# A nanobody against ribosomal protein uS10

The starting design is a nanobody (VHH) that sits against the strands and a neighbouring helix of its target, the mammalian small ribosomal subunit protein uS10. All structures and binding changes described here come from a computational model, and none was observed in an experiment.

Target sequence: AFKDTGKTPVEPEVAIHRIRITLTSRNVKSLEKVCADLIRGAKEKNLKVKGPVRMPTKTLRITTRKPCGEGSKTWDRFQMRIHKRLIDLHSPSEIVKQITSISIEPGVEVEVTIADA

Starting nanobody: DVQLVESGGGLVQAGGSLRLSCAASGFLFEFMRMYWGRQAPGKGREWVSGISEDGGDTAYASSVKGRFTISRDNAKNTLYLQMNNLKPEDTALYYCAKESRYDPERDYWGQGTQVTVSS

Modelled complex:
């Protein structure tokens, strides 16, 4: 094998991380549903959870025609309101993966960030 | 802390191949769309290829379609770009990026890995 460092020995115990779940969506109802599902799942796992914290709603001007198009240079411009929520918890990342995977909903982007200690 | 670390770049002759890797940490990789971009000296950034969260959907810039293949290994938190039939115009700093669909200003990208294609 090709271990990049000695920092990957087998660890039988589960590390607890500070985890921030950032949820964004154009659809407030979907966003609130996903937040509620995540908090419920976290509480069922006996995790200490904070949030959801509402962040200021952004108005996003999207001028992107992703350059992945078939040579297209047409610009699509439109405005959308983006709603954002934060949920903080202390948990092993595997548990957060389980909870988040169950709560996936189209139109809601979920980003899970793992902070140090 | 989000980190993206690219590797696999280098000097290669035209017609050659390279495989770039991007190691991701600090976030749940399998929940995020990822892409590769490049920047040649004196030119703006160019989007090269993107891939969906589960790897089921891929897209390529017309300049690289048919020559480059994007892939990901969610178990290893790694994004790949297989580059075949390289041309001198492919010379650039290649970087991987984490896409923020609803907040494009929050795209996060790595430092990049240099690819130089000589004739």

Residues are numbered sequentially along each chain, not by an antibody scheme. The nanobody's CDR1 loop runs beside a target strand, hydrogen bonding to the backbone of Val112 and Ile114, and reaches Lys97 and Thr100 on the target's helix. Its CDR3 loop lies across the strands, meeting target residues that include Thr24, Leu60, Ile82, Glu109 and Glu111.

Each trial makes one mutation in the parent sequence, the best nanobody so far, and is compared with that parent.

## CDR3 around the target's Glu109

What happens on changing Tyr102 to Asp?

Prediction: The variant ranks worse. In the parent, Tyr102 rests against the target's Thr24, Ser25, Arg26, Ile82 and Glu109, but with Asp the model cannot place the nanobody reliably. A short carboxylate probably covers too little of this patch, and Glu109 may repel it.

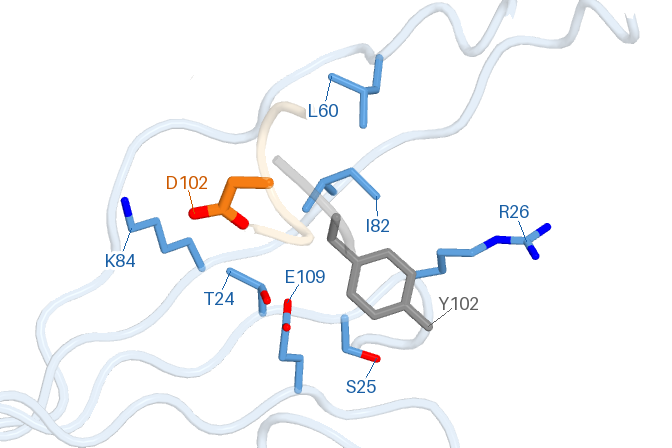
Tyr102 to Asp, overlaid on the parent's pose, with the old side chain gray, the new one orange and target residues such as Thr24, Ile82 and Glu109 blue. The close-ups each come from a single predicted structure, whose polar contacts are dashed; the text follows the consensus of the predictions, so the two can differ.

How does Arg101 to Asn fare?

Prediction: It is predicted to bind worse. Arg101 hydrogen bonds through its backbone to the target's Glu109, and the Asn variant has no dependable pose. Asn could offer the same backbone, so the loss may lie in removing a positive charge near an acidic residue.

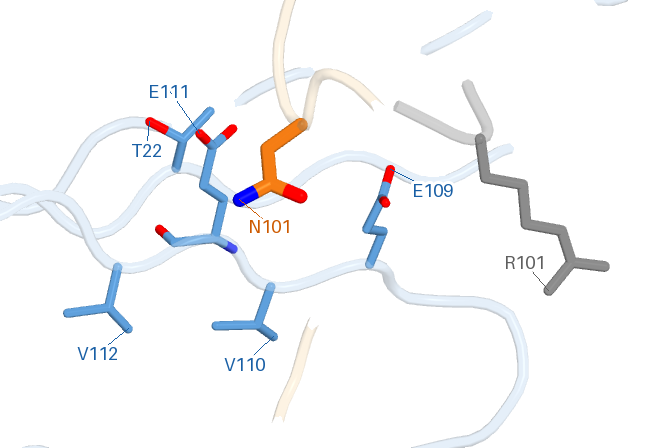
Arg101 to Asn, overlaid on the parent's pose near target Glu109, Val110 and Glu111.

## The strand from Glu111 to Ile114

What does Leu28 to Gln do in CDR1?

Prediction: The nanobody is less likely to bind, by the model. Leu28 lies against the target's Lys97 and Val112 and pairs its backbone with that of Val112. With Gln, the placement becomes uncertain, perhaps because an amide is poorly suited to the hydrocarbon surface between helix and strand.

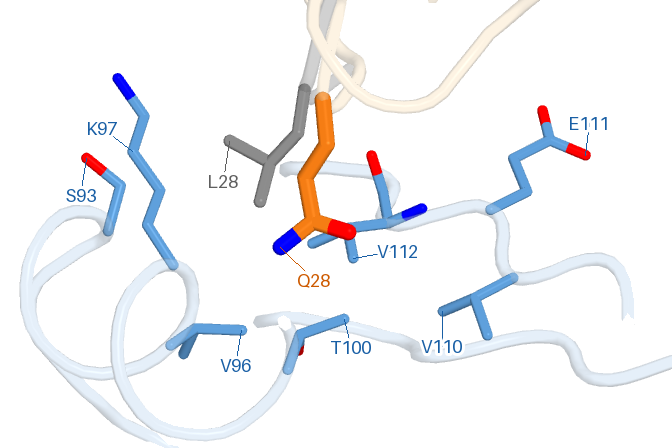
Leu28 to Gln, overlaid on the parent's pose beside target Val96, Lys97 and Val112.

What follows from Phe27 to Tyr?

Prediction: The modelled interface improves, and Tyr27 is carried forward. Phe only grazes the target's Val112, Thr113 and Ile114, whereas Tyr settles against Thr113. The added hydroxyl may suit this partly polar surface, although no new hydrogen bond appears.

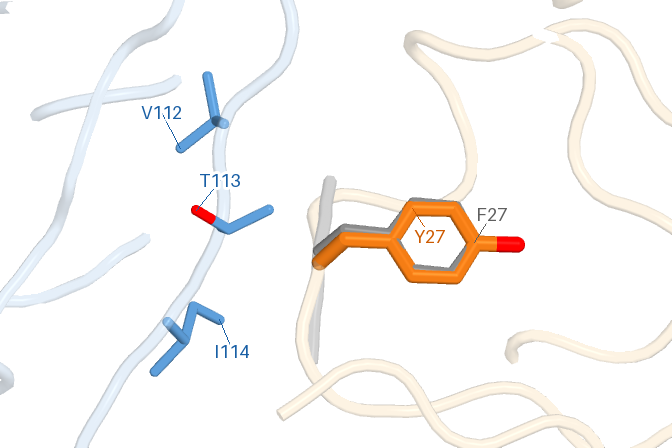
Phe27 to Tyr, with target Val112, Thr113 and Ile114.

How does the model respond to Arg106 to Ile in CDR3?

Prediction: The mutant ranks far worse. In the current parent, Arg106 forms a salt bridge with the target's Glu111 while lying near its positively charged Lys84. Ile yields no trustworthy complex, which suggests that the salt bridge is worth more than relief from the nearby like charge.

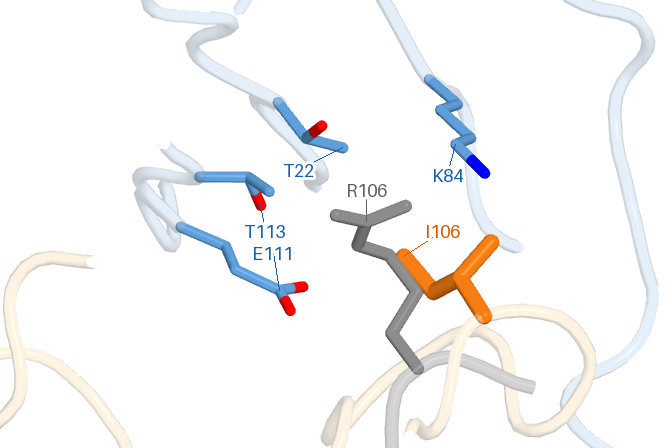
Arg106 to Ile, with target Thr22, Lys84 and Glu111.

## Packing surfaces on the strands and helix

What is the effect of Tyr102 to Leu?

Prediction: It is predicted to be highly damaging. The parent's ring spans the target patch from Thr24 to Ile82 and Glu109, and with Leu the model finds no convincing arrangement. Hydrophobicity alone seems insufficient, since a branched side chain cannot supply a ring's broad, flat face.

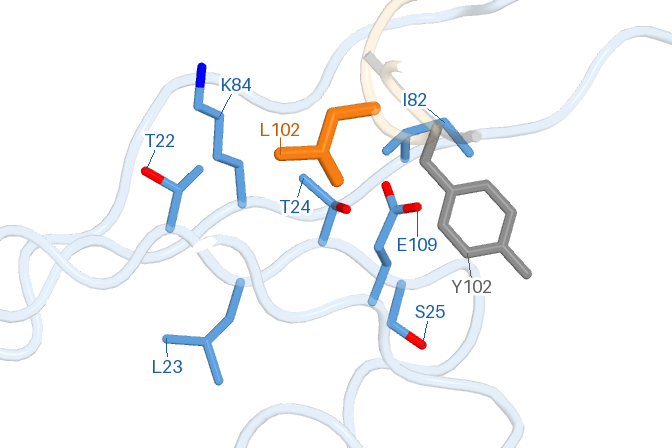
Tyr102 to Leu, overlaid on the parent's pose among target Thr24, Ser25, Ile82 and Glu109.

Where does Leu28 to Ile rank?

Prediction: It ranks about the same, so the parent keeps Leu. Ile preserves both the packing against the target's Lys97 and Val112 and the backbone hydrogen bond to Val112. The site appears to accept different branching when size and hydrophobicity are maintained.

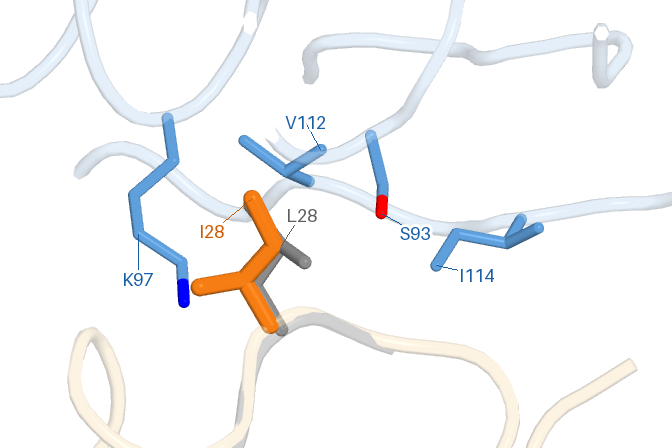
Leu28 to Ile, with target Ser93, Lys97, Val112 and Ile114.

What comes of Phe31 to Leu?

Prediction: This variant is predicted to bind better and becomes the parent sequence. Phe touches the target's Lys97, Thr100 and Val112, while Leu here packs against Val112 alone. The contacts do not explain the gain, though a smaller side chain may fit more easily between helix and strand.

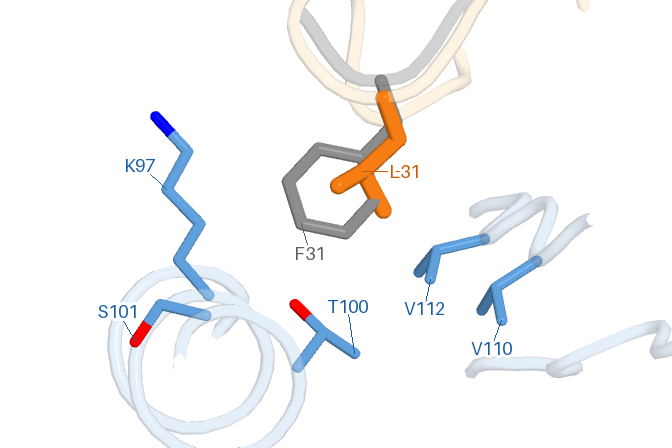
Phe31 to Leu, with target Lys97, Thr100 and Val112.

How does Leu28 to Thr compare with the parent?

Prediction: It is much less likely to bind, by the model. Leu's fit against the target's Lys97 and Val112 gives way to an unresolved pose. Thr branches close to the backbone just as the tolerated Ile does, so its smaller size and polar hydroxyl are the likelier causes.

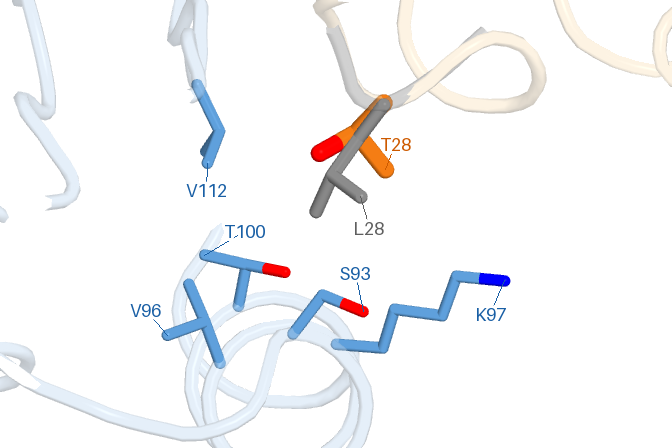
Leu28 to Thr, overlaid on the parent's pose beside target Lys97, Thr100 and Val112.

## Charged residues on the target's strands

What happens with Arg101 to Pro?

Prediction: The modelled interface deteriorates sharply. The parent's backbone hydrogen bond to target Glu109 has no reliable counterpart, because the variant's position is uncertain. Like Asn, Pro removes the positive charge. It also lacks a backbone NH and restricts the chain's geometry, which may distort CDR3.

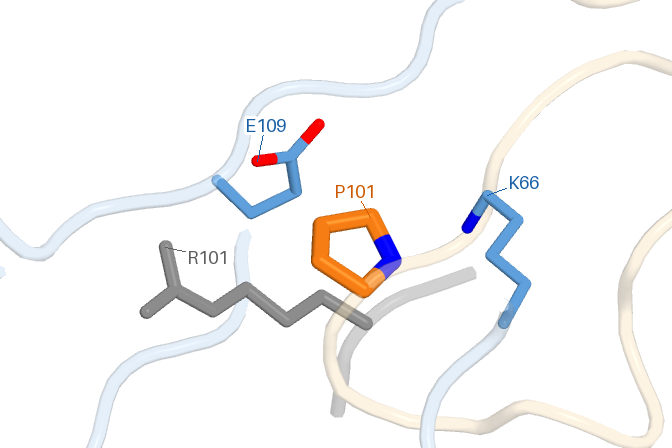
Arg101 to Pro, with target Lys66 and Glu109.

What does the model make of Asp103 to Tyr?

Prediction: It ranks far worse. Asp103 forms a salt bridge with the target's Lys84 in this parent, and no credible pose emerges with Tyr. Losing the charge pair and having to accommodate a bulky ring could both contribute.

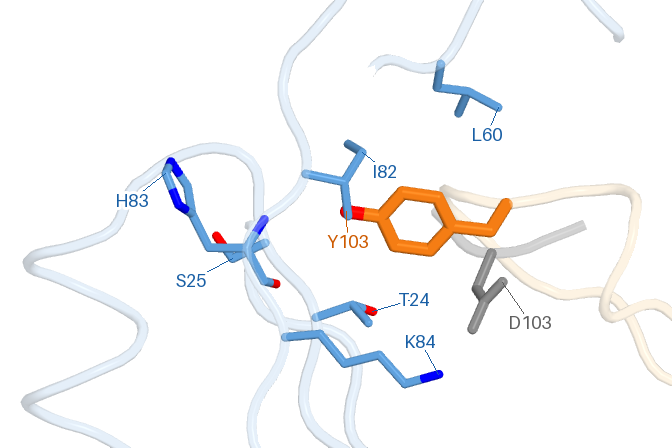
Asp103 to Tyr, overlaid on the parent's pose near target Leu60, Ile82 and Lys84.

How does Met32 to His turn out?

Prediction: The nanobody is predicted to bind much worse. Met32 lies against the target's Glu109 and Glu111, whereas the His variant cannot be placed with confidence. A flexible Met can probably follow the carbon stems of these glutamates in a way that a rigid, polar ring cannot.

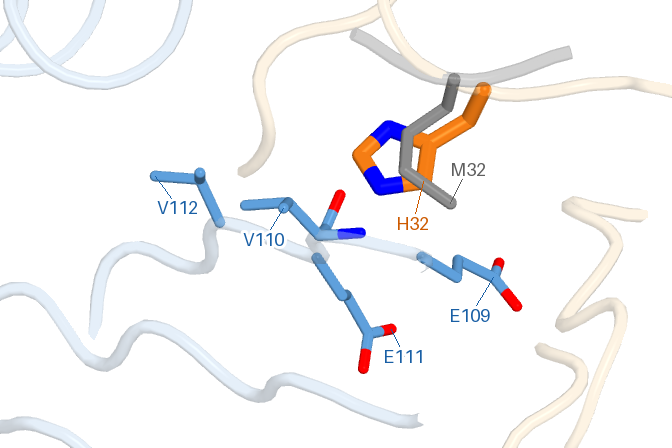
Met32 to His, with target Glu109, Val110 and Glu111.

What results from Glu105 to Ile?

Prediction: The mutation is predicted to be damaging. Glu105 makes a salt bridge with the target's Lys58, which Ile only brushes. The simplest reading is that a charge attraction is lost and too little packing is gained to replace it.

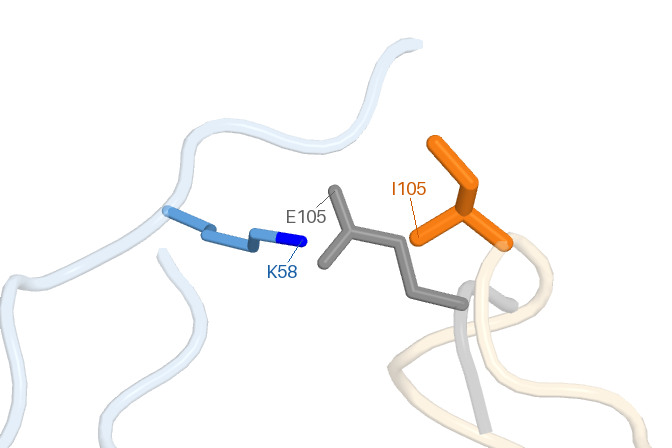
Glu105 to Ile, with target Lys58.

## Around the target's Val112 and Glu109

What does Leu28 to Gln do in a parent carrying Tyr27 and Leu31?

Prediction: It ranks far worse than this parent. Leu28 still meets the target's Lys97 and Val112, and Gln again leaves the complex poorly defined. The neighbouring mutations do not appear to relax the preference for a hydrophobic residue here.

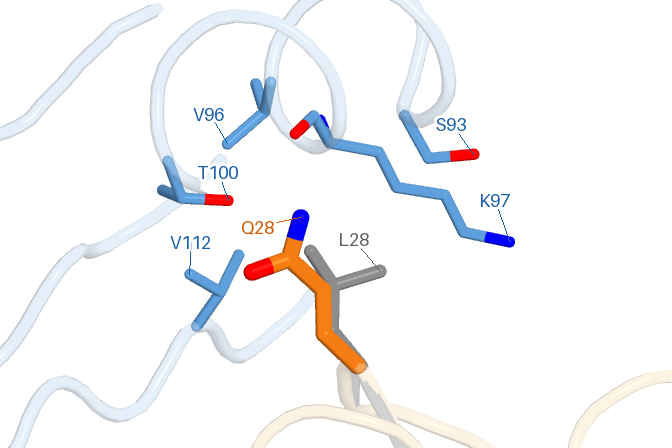
Leu28 to Gln, overlaid on the parent's pose among target Ser93, Val96, Lys97 and Val112.

What is the outcome of Glu99 to Tyr in CDR3?

Prediction: The change is predicted to be advantageous, and Tyr99 joins the parent sequence. Both residues make only glancing contact with the target's Glu109, so direct contacts do not account for the result. Removing a negative charge near that glutamate might help, as might an effect on the loop's shape.

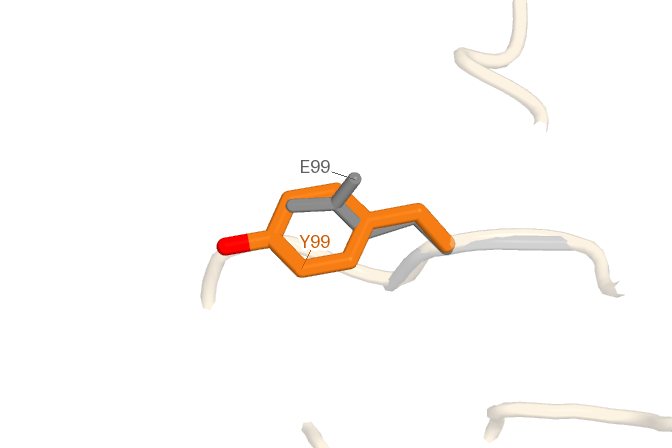
Glu99 to Tyr, with no target residue near enough to be drawn.

How does Tyr102 to Phe fare?

Prediction: It is predicted to be tolerated, ranking about level with the parent, which retains Tyr. Phe covers the same target residues: Thr24, Ser25, Arg26, Ile82 and Glu109. Taken with the Asp and Leu trials, this points to the aromatic ring as the useful feature, with little contribution from the hydroxyl.

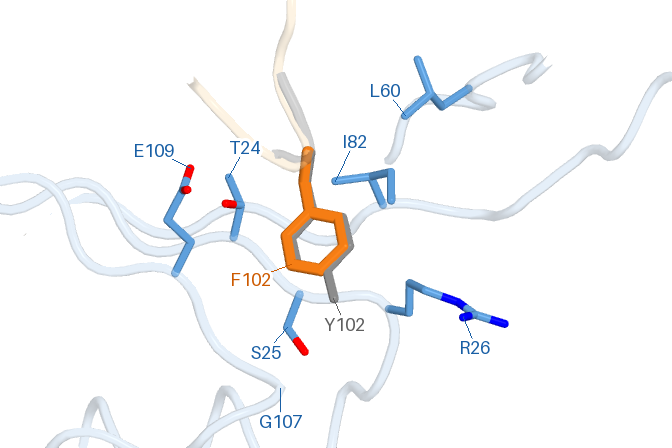
Tyr102 to Phe, with target Thr24, Ser25, Arg26, Ile82 and Glu109.

## Where the loops meet Ile114, Glu111 and Leu60 of the target

What happens on changing the nanobody's Gly26 to Phe?

Prediction: By the model, binding becomes far less likely. Gly26 shares a backbone hydrogen bond with the target's Ile114, and Phe leaves no well-defined pose. Glycine may permit a close approach or a backbone bend that a large side chain prevents.

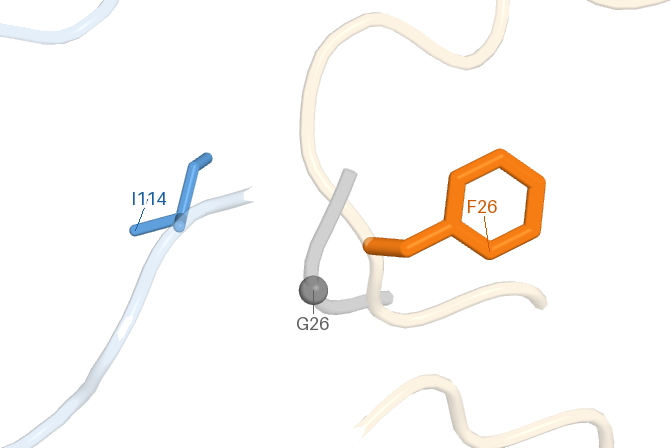
Gly26 to Phe, overlaid on the parent's pose next to target Ile114.

Where does Met32 to Gln stand?

Prediction: It ranks worse. Gln keeps the packing against target Glu111 and adds a hydrogen bond to the backbone of target Val110, while the nanobody's Lys98 gains packing against Glu111. However, Met's packing against target Glu109 is lost. The new bond may not repay that loss and the cost of taking an amide out of water.

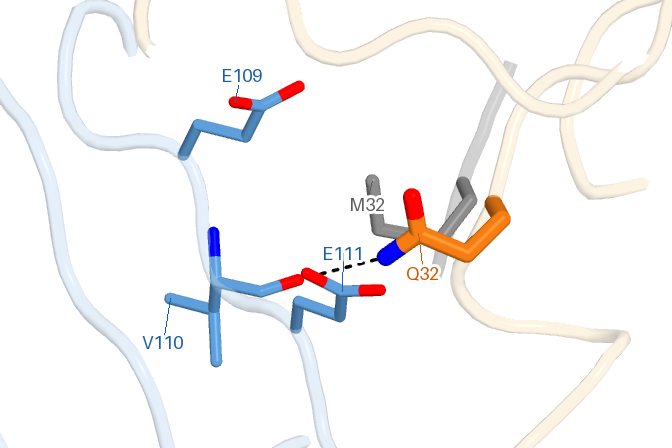
Met32 to Gln, with target Glu109, Val110 and Glu111.

What is the effect of Pro104 to Tyr?

Prediction: The modelled interface deteriorates greatly. Pro104 sits against the target's Leu60, whereas Tyr only skims Leu60 and Arg61. The nanobody shifts, and its Arg106 loses the salt bridge to target Glu111. A compact, rigid proline probably helps hold the rest of CDR3 in position.

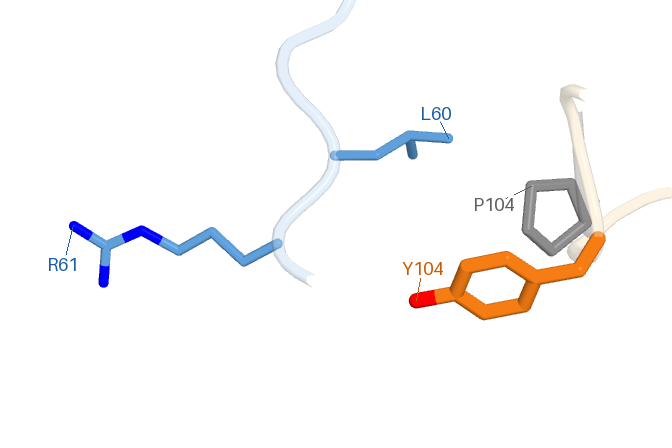
Pro104 to Tyr, with target Leu60 and Arg61.

## The interface as a whole

The best design of the series combines Phe27 to Tyr, Phe31 to Leu and Glu99 to Tyr. It ranks far better than the start, and its interface is predicted with confidence.

Final nanobody: DVQLVESGGGLVQAGGSLRLSCAASGYLFELMRMYWGRQAPGKGREWVSGISEDGGDTAYASSVKGRFTISRDNAKNTLYLQMNNLKPEDTALYYCAKYSRYDPERDYWGQGTQVTVSS

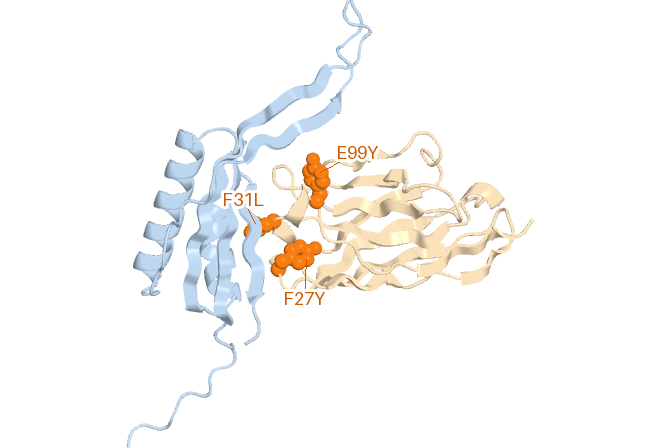
The final complex, with the target pale blue, the nanobody pale orange and the side chains that differ from the start as orange spheres.

What does this target want from a binder?

In CDR1, the predictions favor backbone pairing with the target strand, supported by hydrophobic packing. The nanobody's Gly26, along with framework Asp1, bonds to target Ile114, and Leu28 bonds to target Val112. Position 28 suits Leu or Ile. Tyr is preferred to Phe at 27, and Leu to Phe at 31, where it touches target Thr100 and Val112 in the final model. Flexible Met is favored at 32. The nanobody's Glu30 pairs with target Lys97, though no trial tests it.

In CDR3, the predictions favor an aromatic ring at 102, either Tyr or Phe, with Arg at 101, Pro at 104 and Tyr over Glu at 99. Around these lie complementary charges: Asp103 meets target Lys84, Glu105 meets target Lys58, and Arg106 and the untested Lys98 meet target Glu111.

The predictions argue against polar replacements at 28 and 32, bulky rings at 26, 103 and 104, losing the ring at 102, and trading a salt bridge for a hydrophobic side chain. They favor side chains matched to their site in size and charge, even over a replacement that adds a hydrogen bond.